Side-chain changes in a nanobody designed against PatD

Target, the heterocyst frequency control protein PatD from Cyanophyceae: MSIDAFRQSYAALHQQLEQFQAIAVQDDPQWMRTSFARIQQDFQQIVQQFDAIDLPHPIPACQTEISKQLRLLGMDVMYLQAARLSTTADNRRSQLLDRVEMLKGFCETVLSAISAEPT

Starting nanobody: QVQLVESGGGPVEAGGSLRLSCAASGRISGRLVLAWFRQAPGKEREFLSVLIWRSDFTSIADSVKGRFTMSRDPAKITVYLQMNGLKPEDTAVYYCAASHRFNLVKMTNGGAYDDWGQGTQVTVSS

Predicted starting complex, target first:
């Protein structure tokens, strides 16, 4: 039950990152802020709720990096919203989208590490 | 696709050091992963290290941990393999590989990589 709930929580986090990515492409600032806040909250809950689970390598390292990258994603959101030139906004959106892809990759690594076979 | 060019190989005496370079060009994404492999004559290709381009996160194979380190220069889209304390057993062709299918559990397998360099020879004399 606990490991199944952990897996479900990371699958949900991955889906939220996909939804955030779609919102960022559509350039909807309020939806971006709301979606980012949910992602950050959901990740914090994963770390808090499953702290007692013996997590296999490389999951602890992935969680440390996800924490760092979510803080940086929050800065990306602020910088994109502060952009006044379309060229600056395009560059900042590209950097933001690259970070979302990386975060999805770490989530996928976690999901692979808790199953015998990747899905 | 990602084009990869390795350099920095050559002869070296046992106990010596070399730094290999891999210059990457082409499509760069947040999922870009760069790795070093080596292949000694008559042996299977061996995973050495991996770097996630966007995060600078690295992982290194236990067999070379403490002797080899991987790093990057983001200005040039270049990764390095610093090799210290070289042994005759390190004699091999060293390959750089790239993938956009980022998954660290799978990245020790050469089949996870779509693009490969031509390799650079390292020869360690006793």
């Amino acid at each position: 039950m606990s490991i199944d709930a952990f897996r479900q929580s990371y699958a949900a986090l991955h889906q939220q990152l996909e939804q955030f990515q779609a919102i960022a492409v559509q350039d909807d600032p309020q939806w971006m802020r709301t979606s980012f806040a949910r992602i950050q909250q959901d990740f914090q809950q994963i770390v808090q709720q499953f702290d007692a689970i013996d997590l296999p390598h490389p999951i602890p390292a992935c969680q440390t990096e996800i924490s760092k990258q979510l803080r940086l994603l929050g800065m990306d959101v602020m910088y994109l919203q502060a952009a006044r030139l379309s060229t600056t906004a395009d560059n900042r959106r590209s950097q933001l989208l690259d970070r979302v892809e990386m975060l999805k990759g770490f989530c996928e690594t976690v999901l692979s590490a808790i199953s015998a076979e990747p899905t | 696709q990602v084009q990869l060019v390795e350099s920095g190989g050559g002869p070296v005496e046992a106990g010596g050091s070399l730094r290999l370079s891999c210059a990457a060009s082409g499509r760069i994404s947040g999922r870009l992963v760069l790795a070093w492999f080596r292949q000694a004559p008559g042996k299977e290709r061996e995973f050495l290290s991996v770097l996630i381009w966007r995060s600078d996160f690295t992982s290194i194979a236990d067999s070379v941990k403490g002797r080899f380190t991987m790093s990057r220069d983001p200005a040039k889209i270049t990764v390095y393999l610093q090799m210290n304390g070289l042994k005759p057993e390190d004699t091999a062709v060293y390959y750089c590989a790239a993938s956009h299918r980022f998954n660290l559990v799978k990245m020790t397998n050469g089949g996870a990589y779509d693009d490969w360099g031509q390799g650079t020879q390292v020869t360690v004399s006793s």

The site is mostly helical. Target Met102, Gly105 and Phe106 form a nonpolar patch, bordered by the acidic Glu65, Asp98, Glu101 and Glu108 and continuing toward Thr109, Ser112, Ala113 and a loop residue, Pro58. All three of the nanobody's CDR loops reach this surface.

The structures are models and every effect on binding is a prediction, with no experimental test behind it. Numbering is sequential along each chain, not an antibody scheme, and residues belong to the nanobody unless marked as the target's. Each design is built on and compared with the current lead, initially the starting nanobody.

Design 1. Ser29→Arg + Phe57→Trp + Leu104→Glu. Ser29 only grazes target Asp98, Phe57 rests against target Ala61 and Phe106, and Leu104 lies on target Thr109, hydrogen bonding to it through the backbone. The design ranks far lower, with no reliable bound arrangement. Burying a charge in place of leucine could be costly, as could fitting a larger ring at 57.

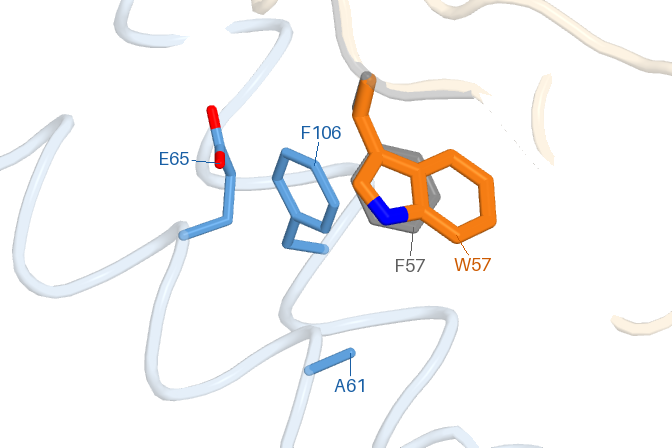
Phe57→Trp overlaid on the lead's pose near target Ala61, Glu65 and Phe106, with the old side chain gray, the new one orange and target residues blue. Throughout, dashed lines are the polar contacts of just the one model drawn; only those that persist from model to model count as bonds in the text.

Design 2. Gly30→Val + Phe102→Leu. The backbone of Gly30 hydrogen bonds to target Asp98, while Phe102 covers target Met102, Gly105 and Phe106. This pair ranks far lower, and its placement is uncertain. Valine may restrict a backbone shape that glycine allows, and leucine lacks a flat face to lay over the helix.

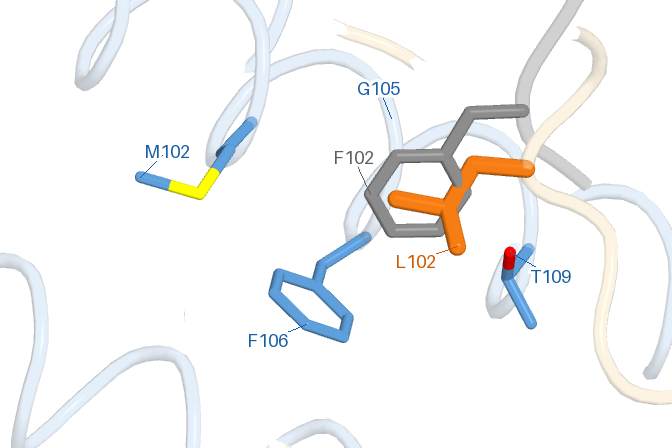
Phe102→Leu beside target Met102, Gly105, Phe106 and Thr109.

Design 3. Ser29→His + Gly30→Leu + Asn103→Tyr. Ser29 and Gly30 sit by target Asp98, and Asn103 in CDR3 hydrogen bonds to target Ser112. The result ranks far lower, without a dependable model of the complex. All three replacements add bulk, and tyrosine is probably too long to reproduce asparagine's bond.

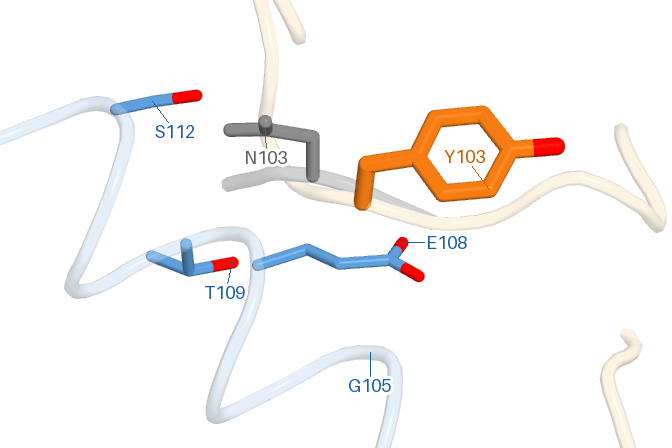
Asn103→Tyr overlaid near target Glu108, Thr109 and Ser112.

Design 4. Phe57→Gln + Phe102→Leu + Leu104→Phe. Both phenylalanines touch target Phe106, and Leu104 contacts target Thr109. Again the design ranks far lower and has no clear binding mode. A new ring at 104 may be poor compensation for removing two from the nonpolar patch.

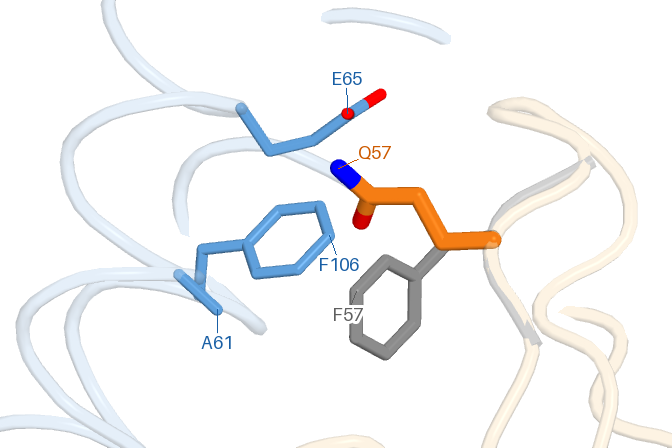
Phe57→Gln overlaid near target Ala61, Glu65 and Phe106.

Design 5. Ile52→Met + Arg54→Gln + Ala112→Val. Ile52 in CDR2 sits against target Met102 and Phe106. Arg54 lies along target Gln95, Asp98 and Met102 and hydrogen bonds to the Gln95 backbone, but also comes close to the positive target Arg99. Ala112 makes no consistent contact.

This design ranks higher and becomes the current lead. Met52 keeps both of isoleucine's partners, Gln54 retains target Met102, and Val112 stays off the interface. Arg31 trades its salt bridges with target Glu101 and Glu108 for one with Asp98, moving away from Lys104, and Phe57 picks up target Glu65. Relief of like-charge repulsion is a plausible explanation, though flexible methionine may also fit better, and the three mutations cannot be judged separately.

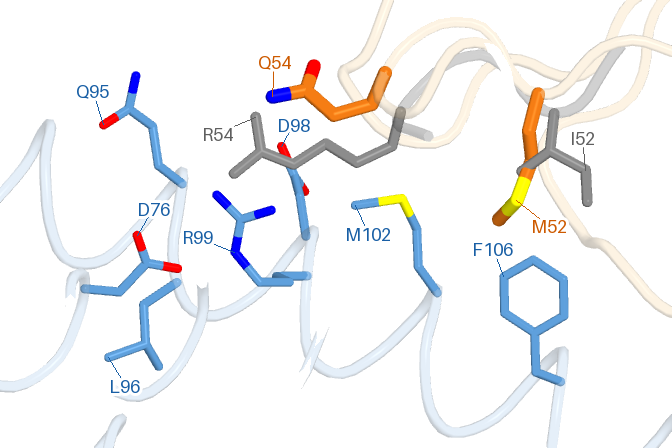
Arg54→Gln + Ile52→Met with target Gln95, Asp98, Arg99, Met102 and Phe106.

Design 6. Arg31→Asp + Ser55→Asp + Asn103→Arg. Arg31 contacts target Asp98 and Glu101, and Ser55 skims target Glu65, Lys68, Gln69 and Met102. Asn103 hydrogen bonds to target Ser112 and the backbone of target Glu108. The combination ranks far lower and cannot be placed with confidence. Both aspartates would face acidic neighbors, suggesting repulsion on top of a lost salt bridge.

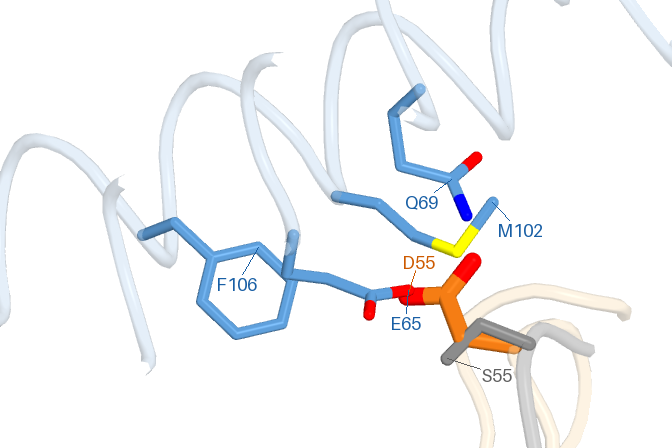
Ser55→Asp overlaid near target Glu65, Gln69, Met102 and Phe106.

Design 7. Ser55→Tyr + Phe57→Asp + Phe102→Glu. Ser55 is at the margin, while Phe57 and Phe102 meet target Phe106, along with target Glu65 and Gly105 respectively. This one ranks far lower, with no convincing complex. Carboxylates are expensive to strip of water, and a nonpolar patch with an acidic rim probably offers little in return.

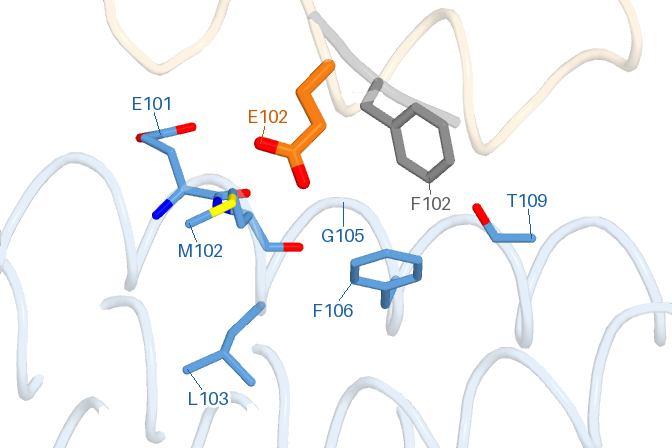
Phe102→Glu overlaid near target Glu101, Met102, Gly105 and Phe106.

Design 8. Ser55→Ala + Gly110→Pro. Ser55 lightly brushes target Glu65, Lys68, Gln69 and Met102, and Gly110 in CDR3 has no lasting contact. The pair ranks higher and is carried forward as the current lead.

Ala55 brushes the same residues, and Pro110 remains off the target. Arg31 shifts from target Asp98 back to Glu101, forming a salt bridge and a hydrogen bond to its backbone, though it again nears target Lys104. The mutated residues' contacts do not explain the gain. Proline might stiffen CDR3 in a useful shape, or alanine might remove a hydroxyl with no good partner.

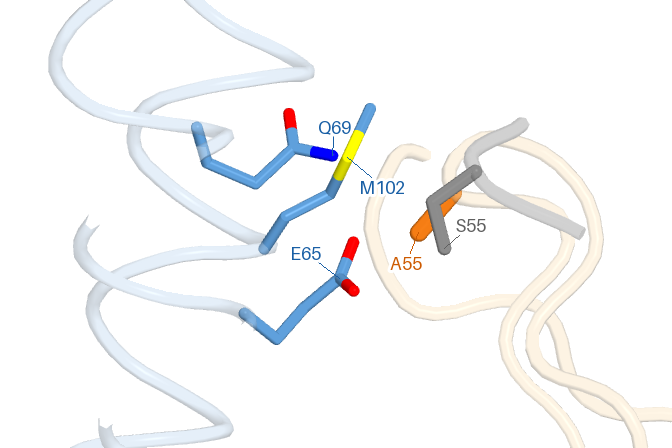
Ser55→Ala beside target Glu65, Gln69 and Met102.

Design 9. Ala55→Tyr + Val105→Tyr + Lys106→Arg. Val105 nestles among target Pro58, Ser112 and Ala113. Ala55 has only its light contacts, and Lys106 just reaches target Ser112. The design ranks far lower, leaving no trustworthy arrangement to inspect. Tyrosine may be too large for valine's niche, or for position 55.

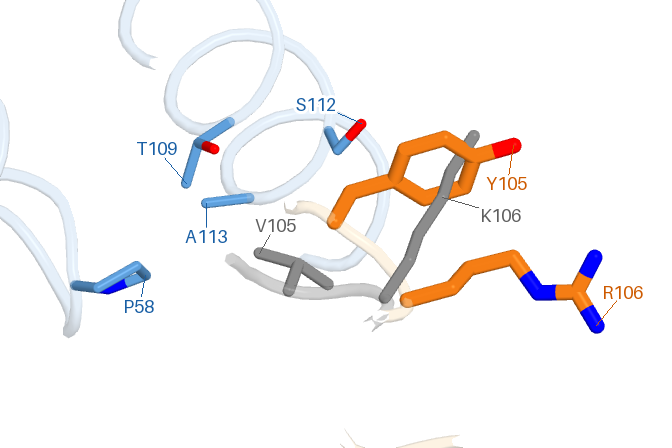
Val105→Tyr + Lys106→Arg overlaid near target Pro58, Thr109, Ser112 and Ala113.

Design 10. Ser29→Met + Gly30→Asp + Phe57→Ser. The first two positions adjoin target Asp98, and Phe57 leans on target Glu65 and Phe106. These changes rank far lower, with the binding mode unresolved. Asp30 would put one acid beside another, while serine likely leaves a gap where the ring was.

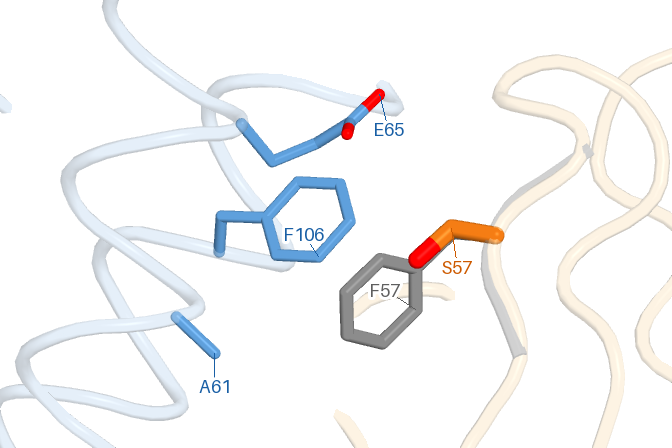
Phe57→Ser overlaid near target Ala61, Glu65 and Phe106.

Design 11. Met52→Ser + Phe102→Ile. Met52 covers target Met102 and Phe106, and Phe102 covers target Gly105 and Phe106. The variant ranks far lower and is not reliably positioned. Both replacements are smaller, which probably thins the packing around target Phe106 from two sides.

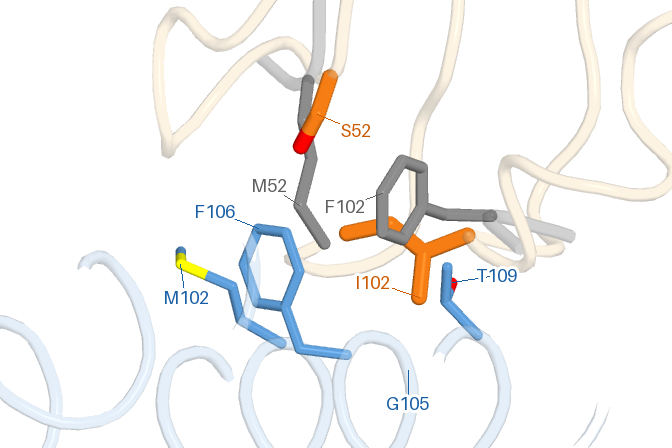
Phe102→Ile + Met52→Ser with target Met102, Gly105, Phe106 and Thr109.

Design 12. Gly30→His + Phe102→Leu + Asn103→Lys. The original residues supply the bond to target Asp98, the ring over target Gly105, and the bonds to target Glu108 and Ser112. The outcome ranks far lower, again without a credible complex. Lysine might seem suited to a nearby glutamate, but asparagine binds that residue's backbone, a geometry a long amine is unlikely to copy.

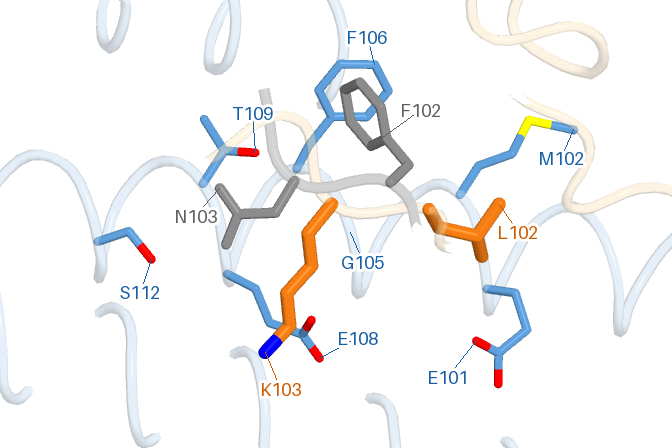
Asn103→Lys + Phe102→Leu overlaid near target Gly105, Phe106, Glu108 and Ser112.

Design 13. Gly30→Arg + Asn103→Gly + Leu104→Asn. Gly30 bonds to target Asp98, Asn103 to target Glu108 and Ser112, and Leu104 spans target Pro58 and Thr109. This set ranks far lower, and its position on the target is uncertain. Any attraction between arginine and target Asp98 may be outweighed by losing glycine's freedom or the CDR3 contacts.

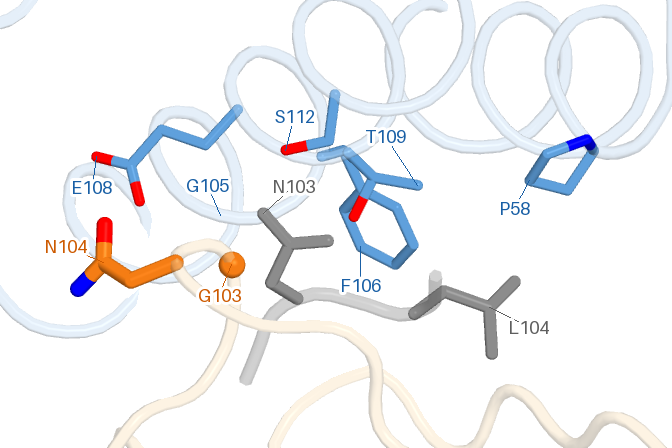
Asn103→Gly + Leu104→Asn overlaid near target Pro58, Glu108, Thr109 and Ser112.

Design 14. Met52→Pro + Asn103→Asp. Met52 rests on target Met102 and Phe106, while Asn103 touches target Thr109 and makes its two hydrogen bonds. The design ranks lower, so the lead stands.

Pro52 only grazes target Phe106. Asp103 keeps the bond to target Ser112 but loses the one to the Glu108 backbone, as expected when an amide donor becomes a carboxylate. Ala55 and Asp56 gain contacts with target Glu65, and Ala55 also with Phe106, while Leu104 leaves target Pro58 and Arg31 loses its bond to the Glu101 backbone. The gains apparently do not cover the losses.

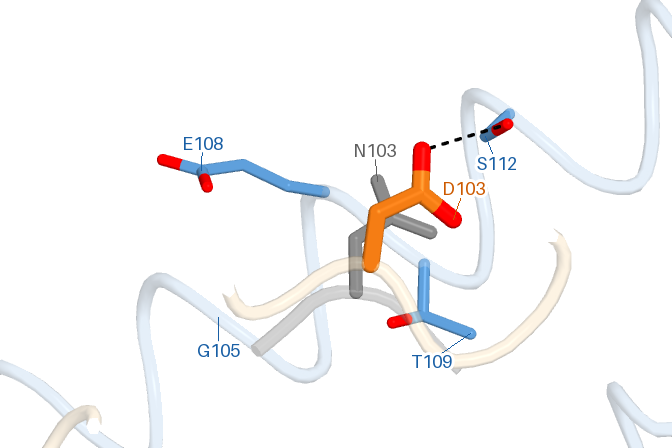
Asn103→Asp beside target Gly105, Glu108, Thr109 and Ser112.

Design 15. Phe57→Tyr + Phe102→Gln + Asn103→His. The two rings flank target Phe106, and Asn103 links target Glu108 and Ser112. The design ranks far lower, with no dependable bound structure. Tyrosine is a modest change, but it arrives with a polar residue on the nonpolar patch and a ring in asparagine's place, so its own effect is unknown.

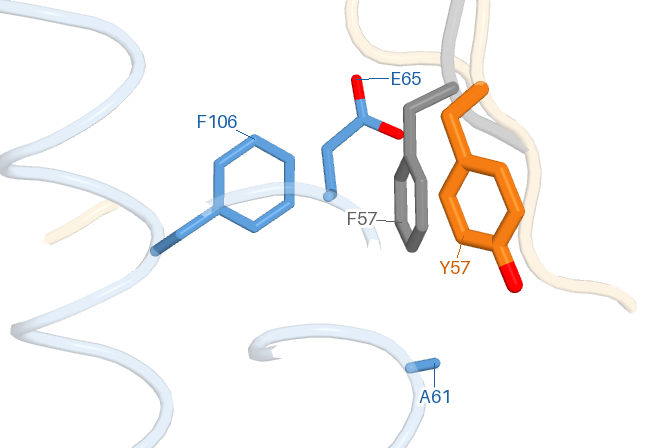
Phe57→Tyr overlaid near target Ala61, Glu65 and Phe106.

The best overall is design 8, which ranks far higher than the start and has a confidently predicted interface. It carries Ile52→Met + Arg54→Gln + Ser55→Ala + Gly110→Pro + Ala112→Val.

Final nanobody: QVQLVESGGGPVEAGGSLRLSCAASGRISGRLVLAWFRQAPGKEREFLSVLMWQADFTSIADSVKGRFTMSRDPAKITVYLQMNGLKPEDTAVYYCAASHRFNLVKMTNPGVYDDWGQGTQVTVSS

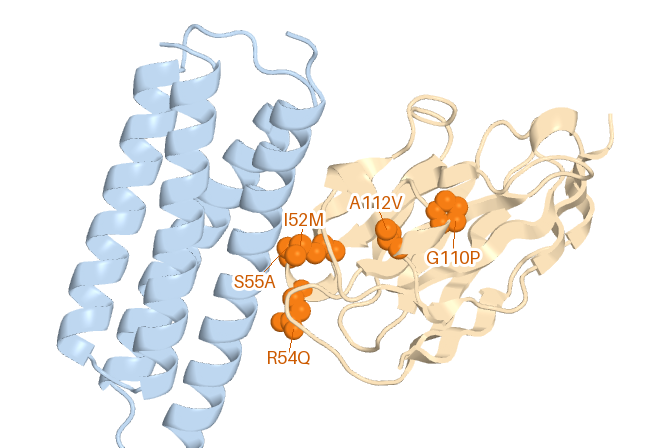
The final complex, with the target pale blue, the nanobody pale orange and side chains that differ from the start as orange spheres.

Since every design changes several residues, no single position's preference is proven. Taken together, the predictions favor covering target Met102, Gly105 and Phe106 with phenylalanines at 57 and 102 and a sizable nonpolar residue such as methionine at 52. Further along, they favor Asn103 for bonding to target Ser112 and the Glu108 backbone, with Leu104 and Val105 packing around target Pro58, Thr109 and Ala113.

At the rim, they favor Gly30 beside target Asp98 and Arg31 pairing with target Glu101 and Glu108. Neutral Gln54, which hydrogen bonds to target Asp98 in the final model, and a small residue at 55 complete the arrangement. The changes to avoid are acids facing the acidic rim, smaller or polar side chains on the nonpolar patch, and added bulk at 30, 55, 103 or 105.